A minibinder against a DUF4288 domain-containing protein

The starting design was a 94-residue minibinder that sat with one strand paired along a strand of its target, a DUF4288 domain-containing protein from Actinomycetes. Nothing was measured experimentally: the structures and binding effects are all computed predictions.

Target sequence: MNWYGVRCVFEWAASGGRSYEERITLWQASSADDAIARAEAEAETYATETGVAYLGLAQSYRLGGDGVPGAGAEVFSLLRDSTLEPDAYLDAYFDSRTERQQR

Starting binder sequence: GNVRADIRPVGRHGGNYRKLFIVLTNLDTRRVDVLLTFVFTDKKDKKLFQLEPLIPIDPGDSVRITVNAPYRPSPKNPKKPEPVYVRLAALEVS

Binder Arg64, Thr66 and Asn68 made backbone hydrogen bonds to target Leu79, Ser77 and Val75, respectively. Beside this seam, binder Phe38, Pro53, Ile55, Val63 and Ile65 covered the hydrophobic patch formed by target Phe76 and Leu78. Binder Phe40, Leu51 and Pro70 gathered around target Val75, while binder Arg31, Pro56 and Asp58 met target Tyr93. Each round edited the best design so far, the baseline.

In round 1, introducing Leu51→Tyr/Arg64→Tyr/Arg72→Tyr into the binder decreased its predicted affinity. Tyr51 left target Val75 for Ile24 and Phe76 and hydrogen-bonded to target Glu99, while the other two positions kept their contacts. That makes position 51 the suspect, although the edits were not separated.

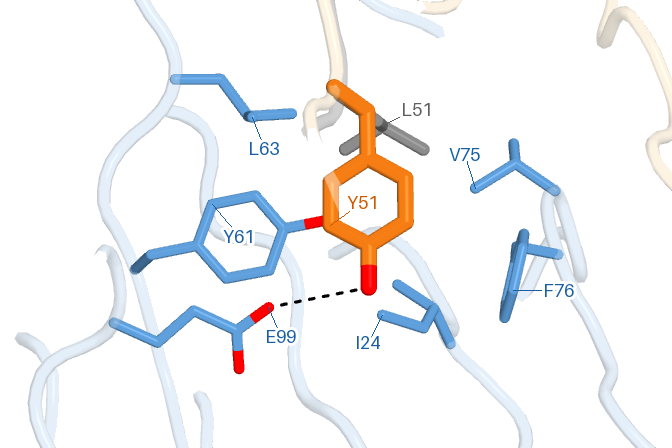
Binder Leu51→Tyr near target Ile24, Val75, Phe76 and Glu99, with the old side chain gray, the new one orange and target residues blue. Dashes in these pictures mark polar contacts in a single prediction; some don't hold up in repeat predictions, and the text doesn't count them.

Predicted binding with Leu54→Met/Arg64→Glu/Arg72→Tyr held in round 2. Position 54 still only grazed target Arg7, and Tyr72 lay more lightly on target Pro69. Glu64 kept the bond to target Leu79 despite the charge reversal, as a main-chain interaction can. Ties, like losses, were not carried forward.

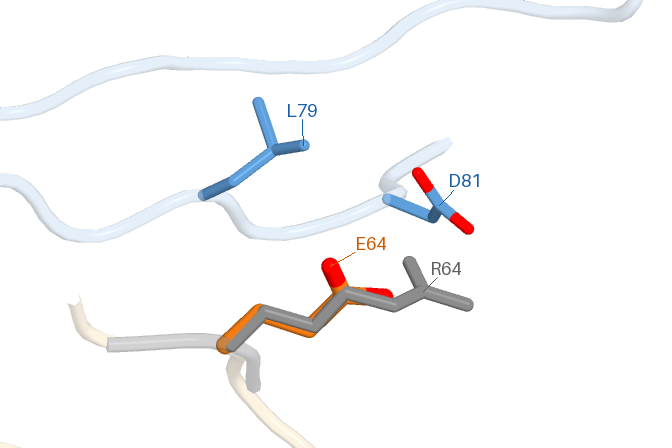
Binder Arg64→Glu beside target Leu79 and Asp81.

Against the baseline, Ile55→Leu/Val63→Met/Arg64→Leu likely lost on predicted binding in round 3. Leu55 still covered target Phe76 and Leu78, and Leu64 kept the strand pairing, but Met63 retained only target Leu78 and gave up Arg80. The patch may prefer the original β-branched shapes, though no single edit could be blamed.

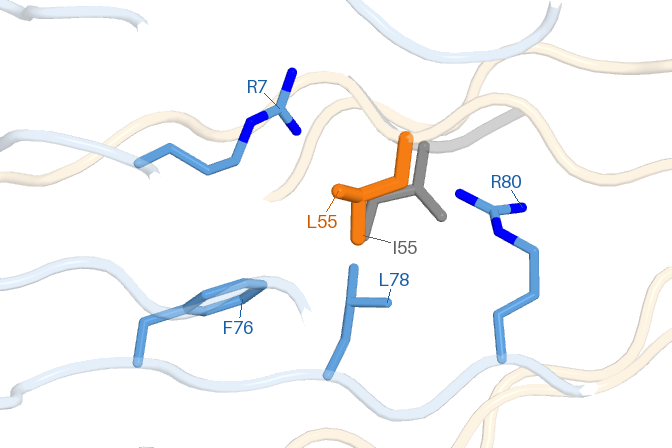
Binder Ile55→Leu beside target Phe76, Leu78 and Arg80.

As for Phe49→Tyr in round 4, the binder was predicted to bind about as well as before. The ring stayed against target Leu26 and Pro69 and exchanged Val68 for Gly67, while binder Pro70 traded target Pro69 for Ala73. The hydroxyl seemed to be accommodated without net benefit.

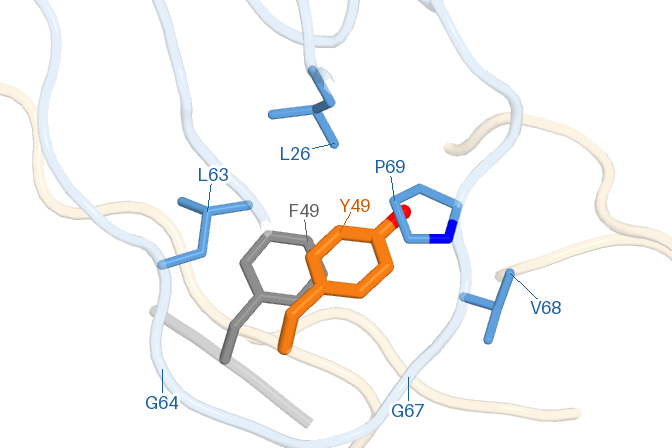
Binder Phe49→Tyr among target Leu26, Gly67, Val68 and Pro69.

Round 5 altered the binder by Phe40→Trp, and its modelled grip tightened. Both rings rested on target Val75, but binder Leu51 now reached target Leu63, and binder Pro70 reached target Ala73. The larger indole may have settled the surrounding packing. This design became the baseline.

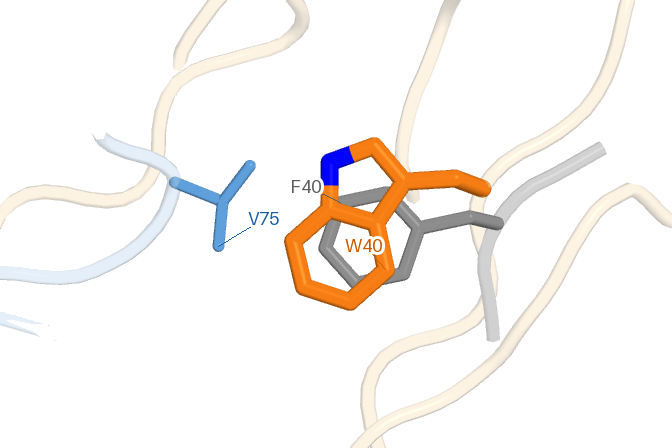
Binder Phe40→Trp beside target Val75.

Introducing Leu51→Ala/Asn68→Leu/Tyr71→Leu in round 6 sharply decreased predicted affinity. Leu51 had lain against target Ile24 and Leu63 in this baseline; alanine made no lasting contact, and binder Phe49 lost target Leu63 too. Leu68 kept the backbone pairing but forfeited a hydrogen bond to target Glu74, while position 71 stayed marginal. Both the lost packing and the lost bond could have contributed.

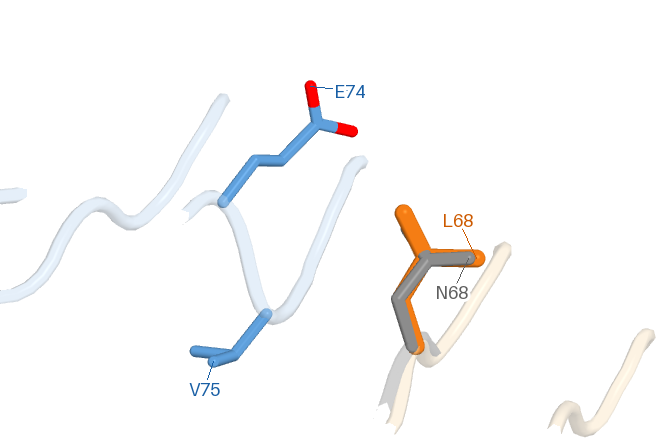
Binder Asn68→Leu beside target Glu74 and Val75.

Computed binding with Arg64→Lys held in round 7. The baseline's salt bridge to target Asp81 disappeared while the backbone bond to target Leu79 remained, suggesting that the ion pair contributed little.

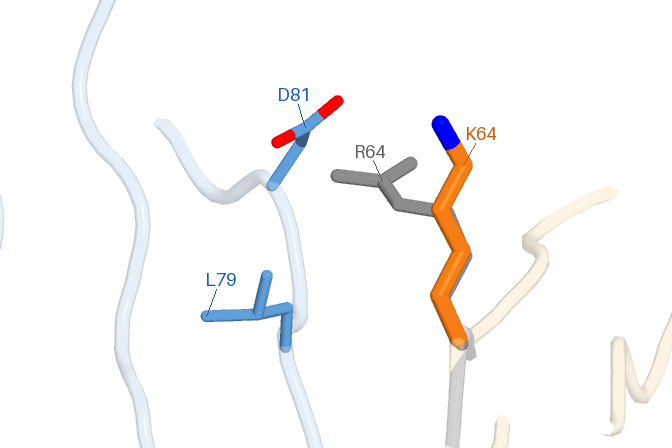
Binder Arg64→Lys near target Leu79 and Asp81.

Against the baseline, Ile65→Ala likely tied on predicted binding in round 8. Alanine still touched target Phe76 but no longer reached Leu78. That contact appeared dispensable, perhaps because binder Ile55 and Val63 also covered the same leucine.

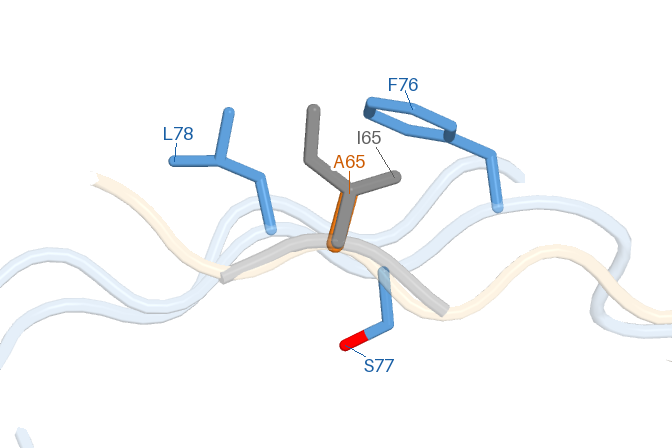
Binder Ile65→Ala opposite target Phe76, Ser77 and Leu78.

With Leu51→Ala/Ile55→Arg/Val63→Ala in round 9, the binder ended up with far worse predicted binding. It could not be placed reliably on the target, so its new contacts are unknown. The original side chains had covered target Ile24, Leu63, Leu78 and Arg80, and shortening two while giving the third a charge plausibly dismantled that hydrophobic surface.

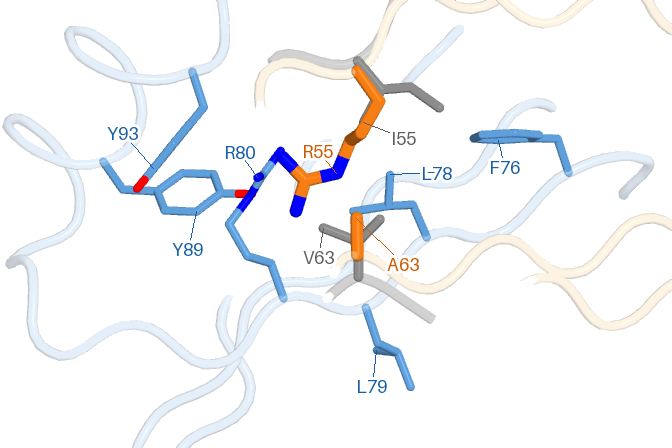
Binder Ile55→Arg/Val63→Ala, laid onto the earlier design's pose, near target Phe76, Leu78, Arg80 and Tyr93.

Round 10 altered the binder by Arg12→Lys, and its predicted grip stayed as it was. Neither side chain at this loop position consistently touched the target. Binder Phe49 lost contact with target Leu63, at no evident cost.

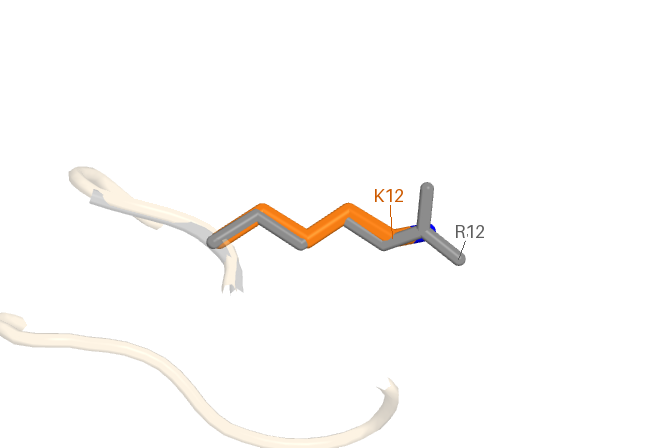
Binder Arg12→Lys, with no target residue close enough to be drawn.

Introducing Arg72→Met in round 11 left predicted affinity essentially unchanged. Arginine had leaned on target Pro69, whereas methionine only brushed Gly67, and binder Asn68 gained a hydrogen bond to the backbone of target Glu74. Either the proline contact mattered little or the changes offset each other.

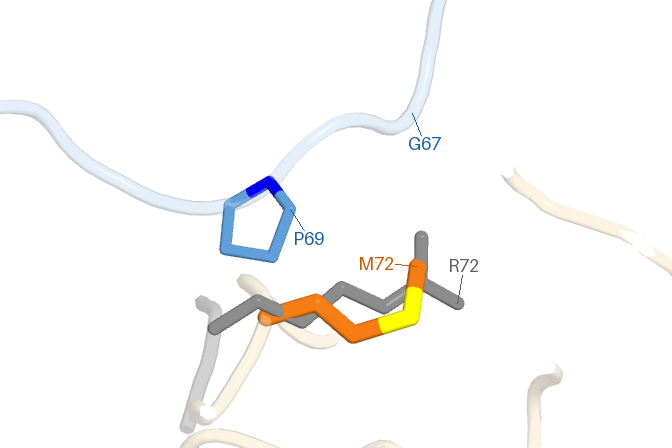
Binder Arg72→Met near target Gly67 and Pro69.

Modelled binding with Leu51→Phe worsened in round 12. The ring kept target Ile24 and reached Tyr61 and Phe76, but both it and binder Phe49 lost target Leu63. Together with the earlier losing combinations containing tyrosine or alanine here, this suggested a site suited to a medium-sized aliphatic side chain.

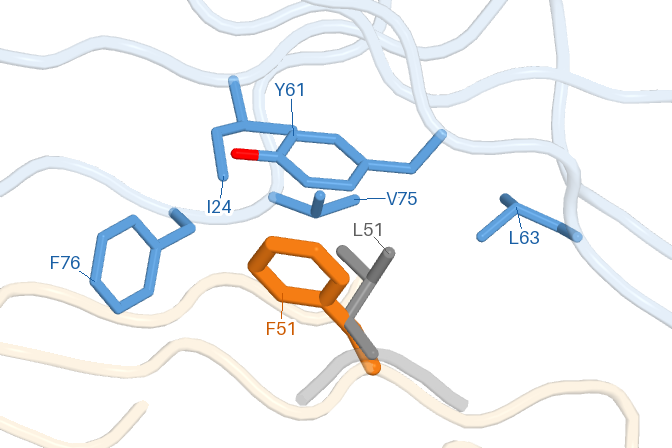
Binder Leu51→Phe among target Ile24, Tyr61, Leu63 and Phe76.

Against the baseline, Pro56→Phe likely tied on computed binding in round 13. Phenylalanine preserved both the backbone hydrogen bond to target Arg80 and the packing against Tyr93, and binder Ile55 picked up target Phe76. Either ring apparently served.

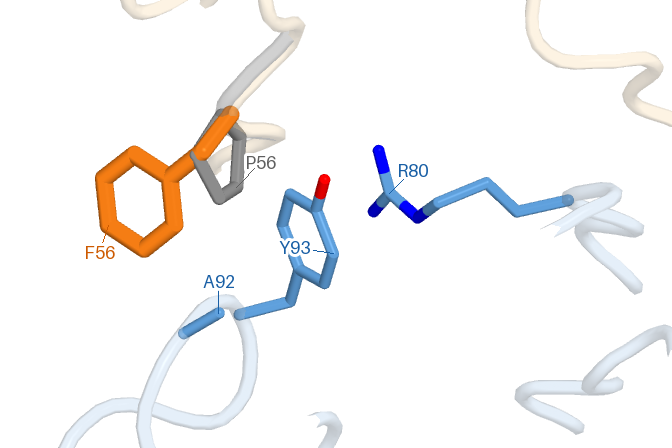
Binder Pro56→Phe near target Arg80, Ala92 and Tyr93.

As for Asn16→Gly/Phe49→Tyr/Ile65→Ala in round 14, the binder was predicted to bind far better. Position 16 had no stable target contact before or after, Tyr49 exchanged target Val68 for Gly67, and Ala65 let go of target Leu78. Binder Leu51 lost target Ile24, but new backbone hydrogen bonds joined binder Leu48 to target Gly67 and binder Gln50 to target Gly64.

This second seam, along a glycine-rich target loop, plausibly explained the gain. Yet Tyr49 and Ala65 had each only tied alone, the former before Trp40 was present, and Gly16 was never isolated, so the credit belonged to the combination. All three entered the baseline.

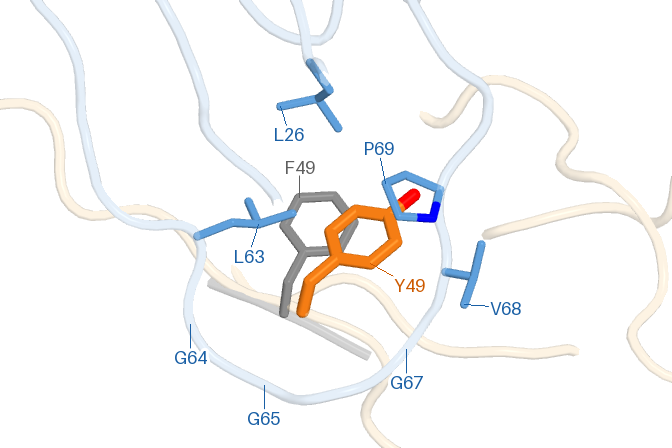
Binder Phe49→Tyr beside target Leu26, Leu63, Gly64, Gly67 and Pro69.

Round 15 altered the binder by Glu52→Ile, and its predicted grip loosened. Neither residue engaged the target steadily, and binder Leu51 even regained target Ile24. The contacts did not explain this loss.

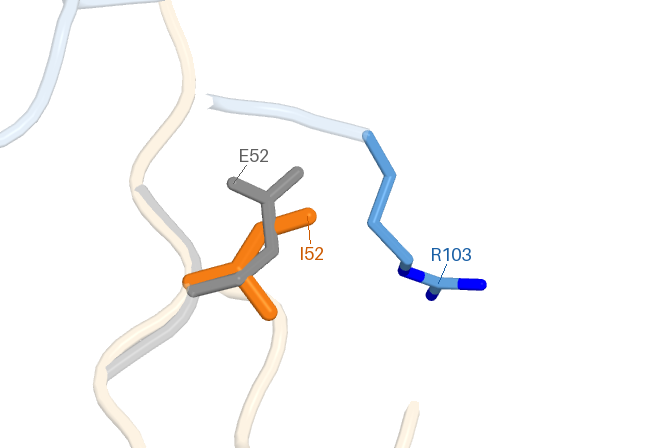
Binder Glu52→Ile near target Arg103.

Introducing Gln50→Tyr/Ile55→Leu/Pro73→Glu in round 16 greatly decreased predicted affinity. Tyr50 kept its hold on target Gly64, Leu55 stayed on target Phe76 and Leu78, and Glu73 shed faint contacts with target Pro69 and Gly70. Two neighboring hydrogen bonds vanished, from binder Leu54 to target Arg7 and from binder Arg72 to the backbone of target Val68. The damage may therefore have been indirect, and it could not be assigned to one edit.

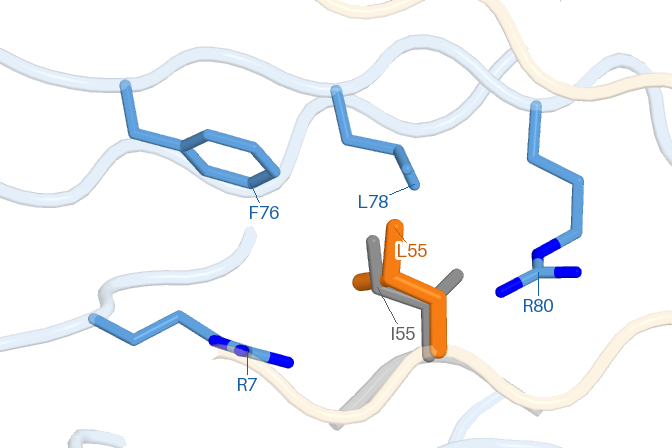
Binder Ile55→Leu near target Arg7, Phe76 and Leu78.

The best design was thus that of round 14, carrying Asn16→Gly/Phe40→Trp/Phe49→Tyr/Ile65→Ala. It was predicted to bind far better than the start, with a confidently modelled interface.

Final binder sequence: GNVRADIRPVGRHGGGYRKLFIVLTNLDTRRVDVLLTFVWTDKKDKKLYQLEPLIPIDPGDSVRATVNAPYRPSPKNPKKPEPVYVRLAALEVS

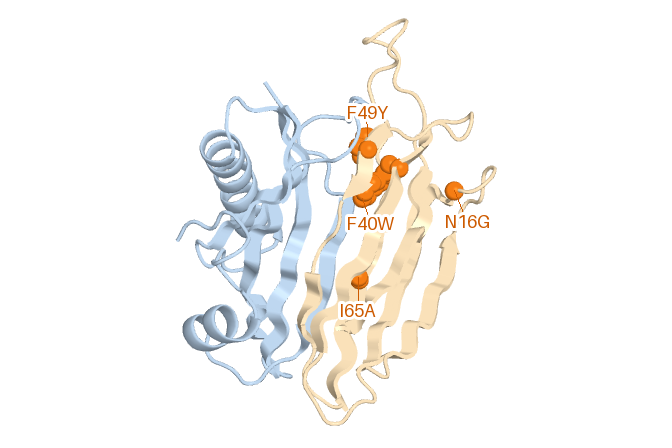
The whole final complex, with the target pale blue, the binder pale orange and side chains that differ from the start as orange spheres.

For this target, the predictions favor two backbone seams: binder positions 64, 66 and 68 along the target strand from Val75 to Leu79, and binder positions 48 and 50 along the target loop from Gly64 to Gly67. Around them they favor well-fitted hydrophobic side chains, with binder Trp40 on target Val75, Leu51 on target Leu63, and Phe38, Pro53, Ile55 and Val63 over target Phe76 and Leu78. Binder Tyr49 and a small Ala65 were favored in combination with Gly16. At the edges, the best model kept polar binder residues for hydrogen bonds, Asn68 to target Glu74 and Asp58 to target Tyr93, while binder positions 56, 64 and 72 tolerated some substitution.

The predictions argue against an aromatic ring at binder position 51 and isoleucine in place of Glu52. Less certainly, because those edits came in groups, they also discourage shrinking Leu51 or replacing Ile55, Val63 or Asn68.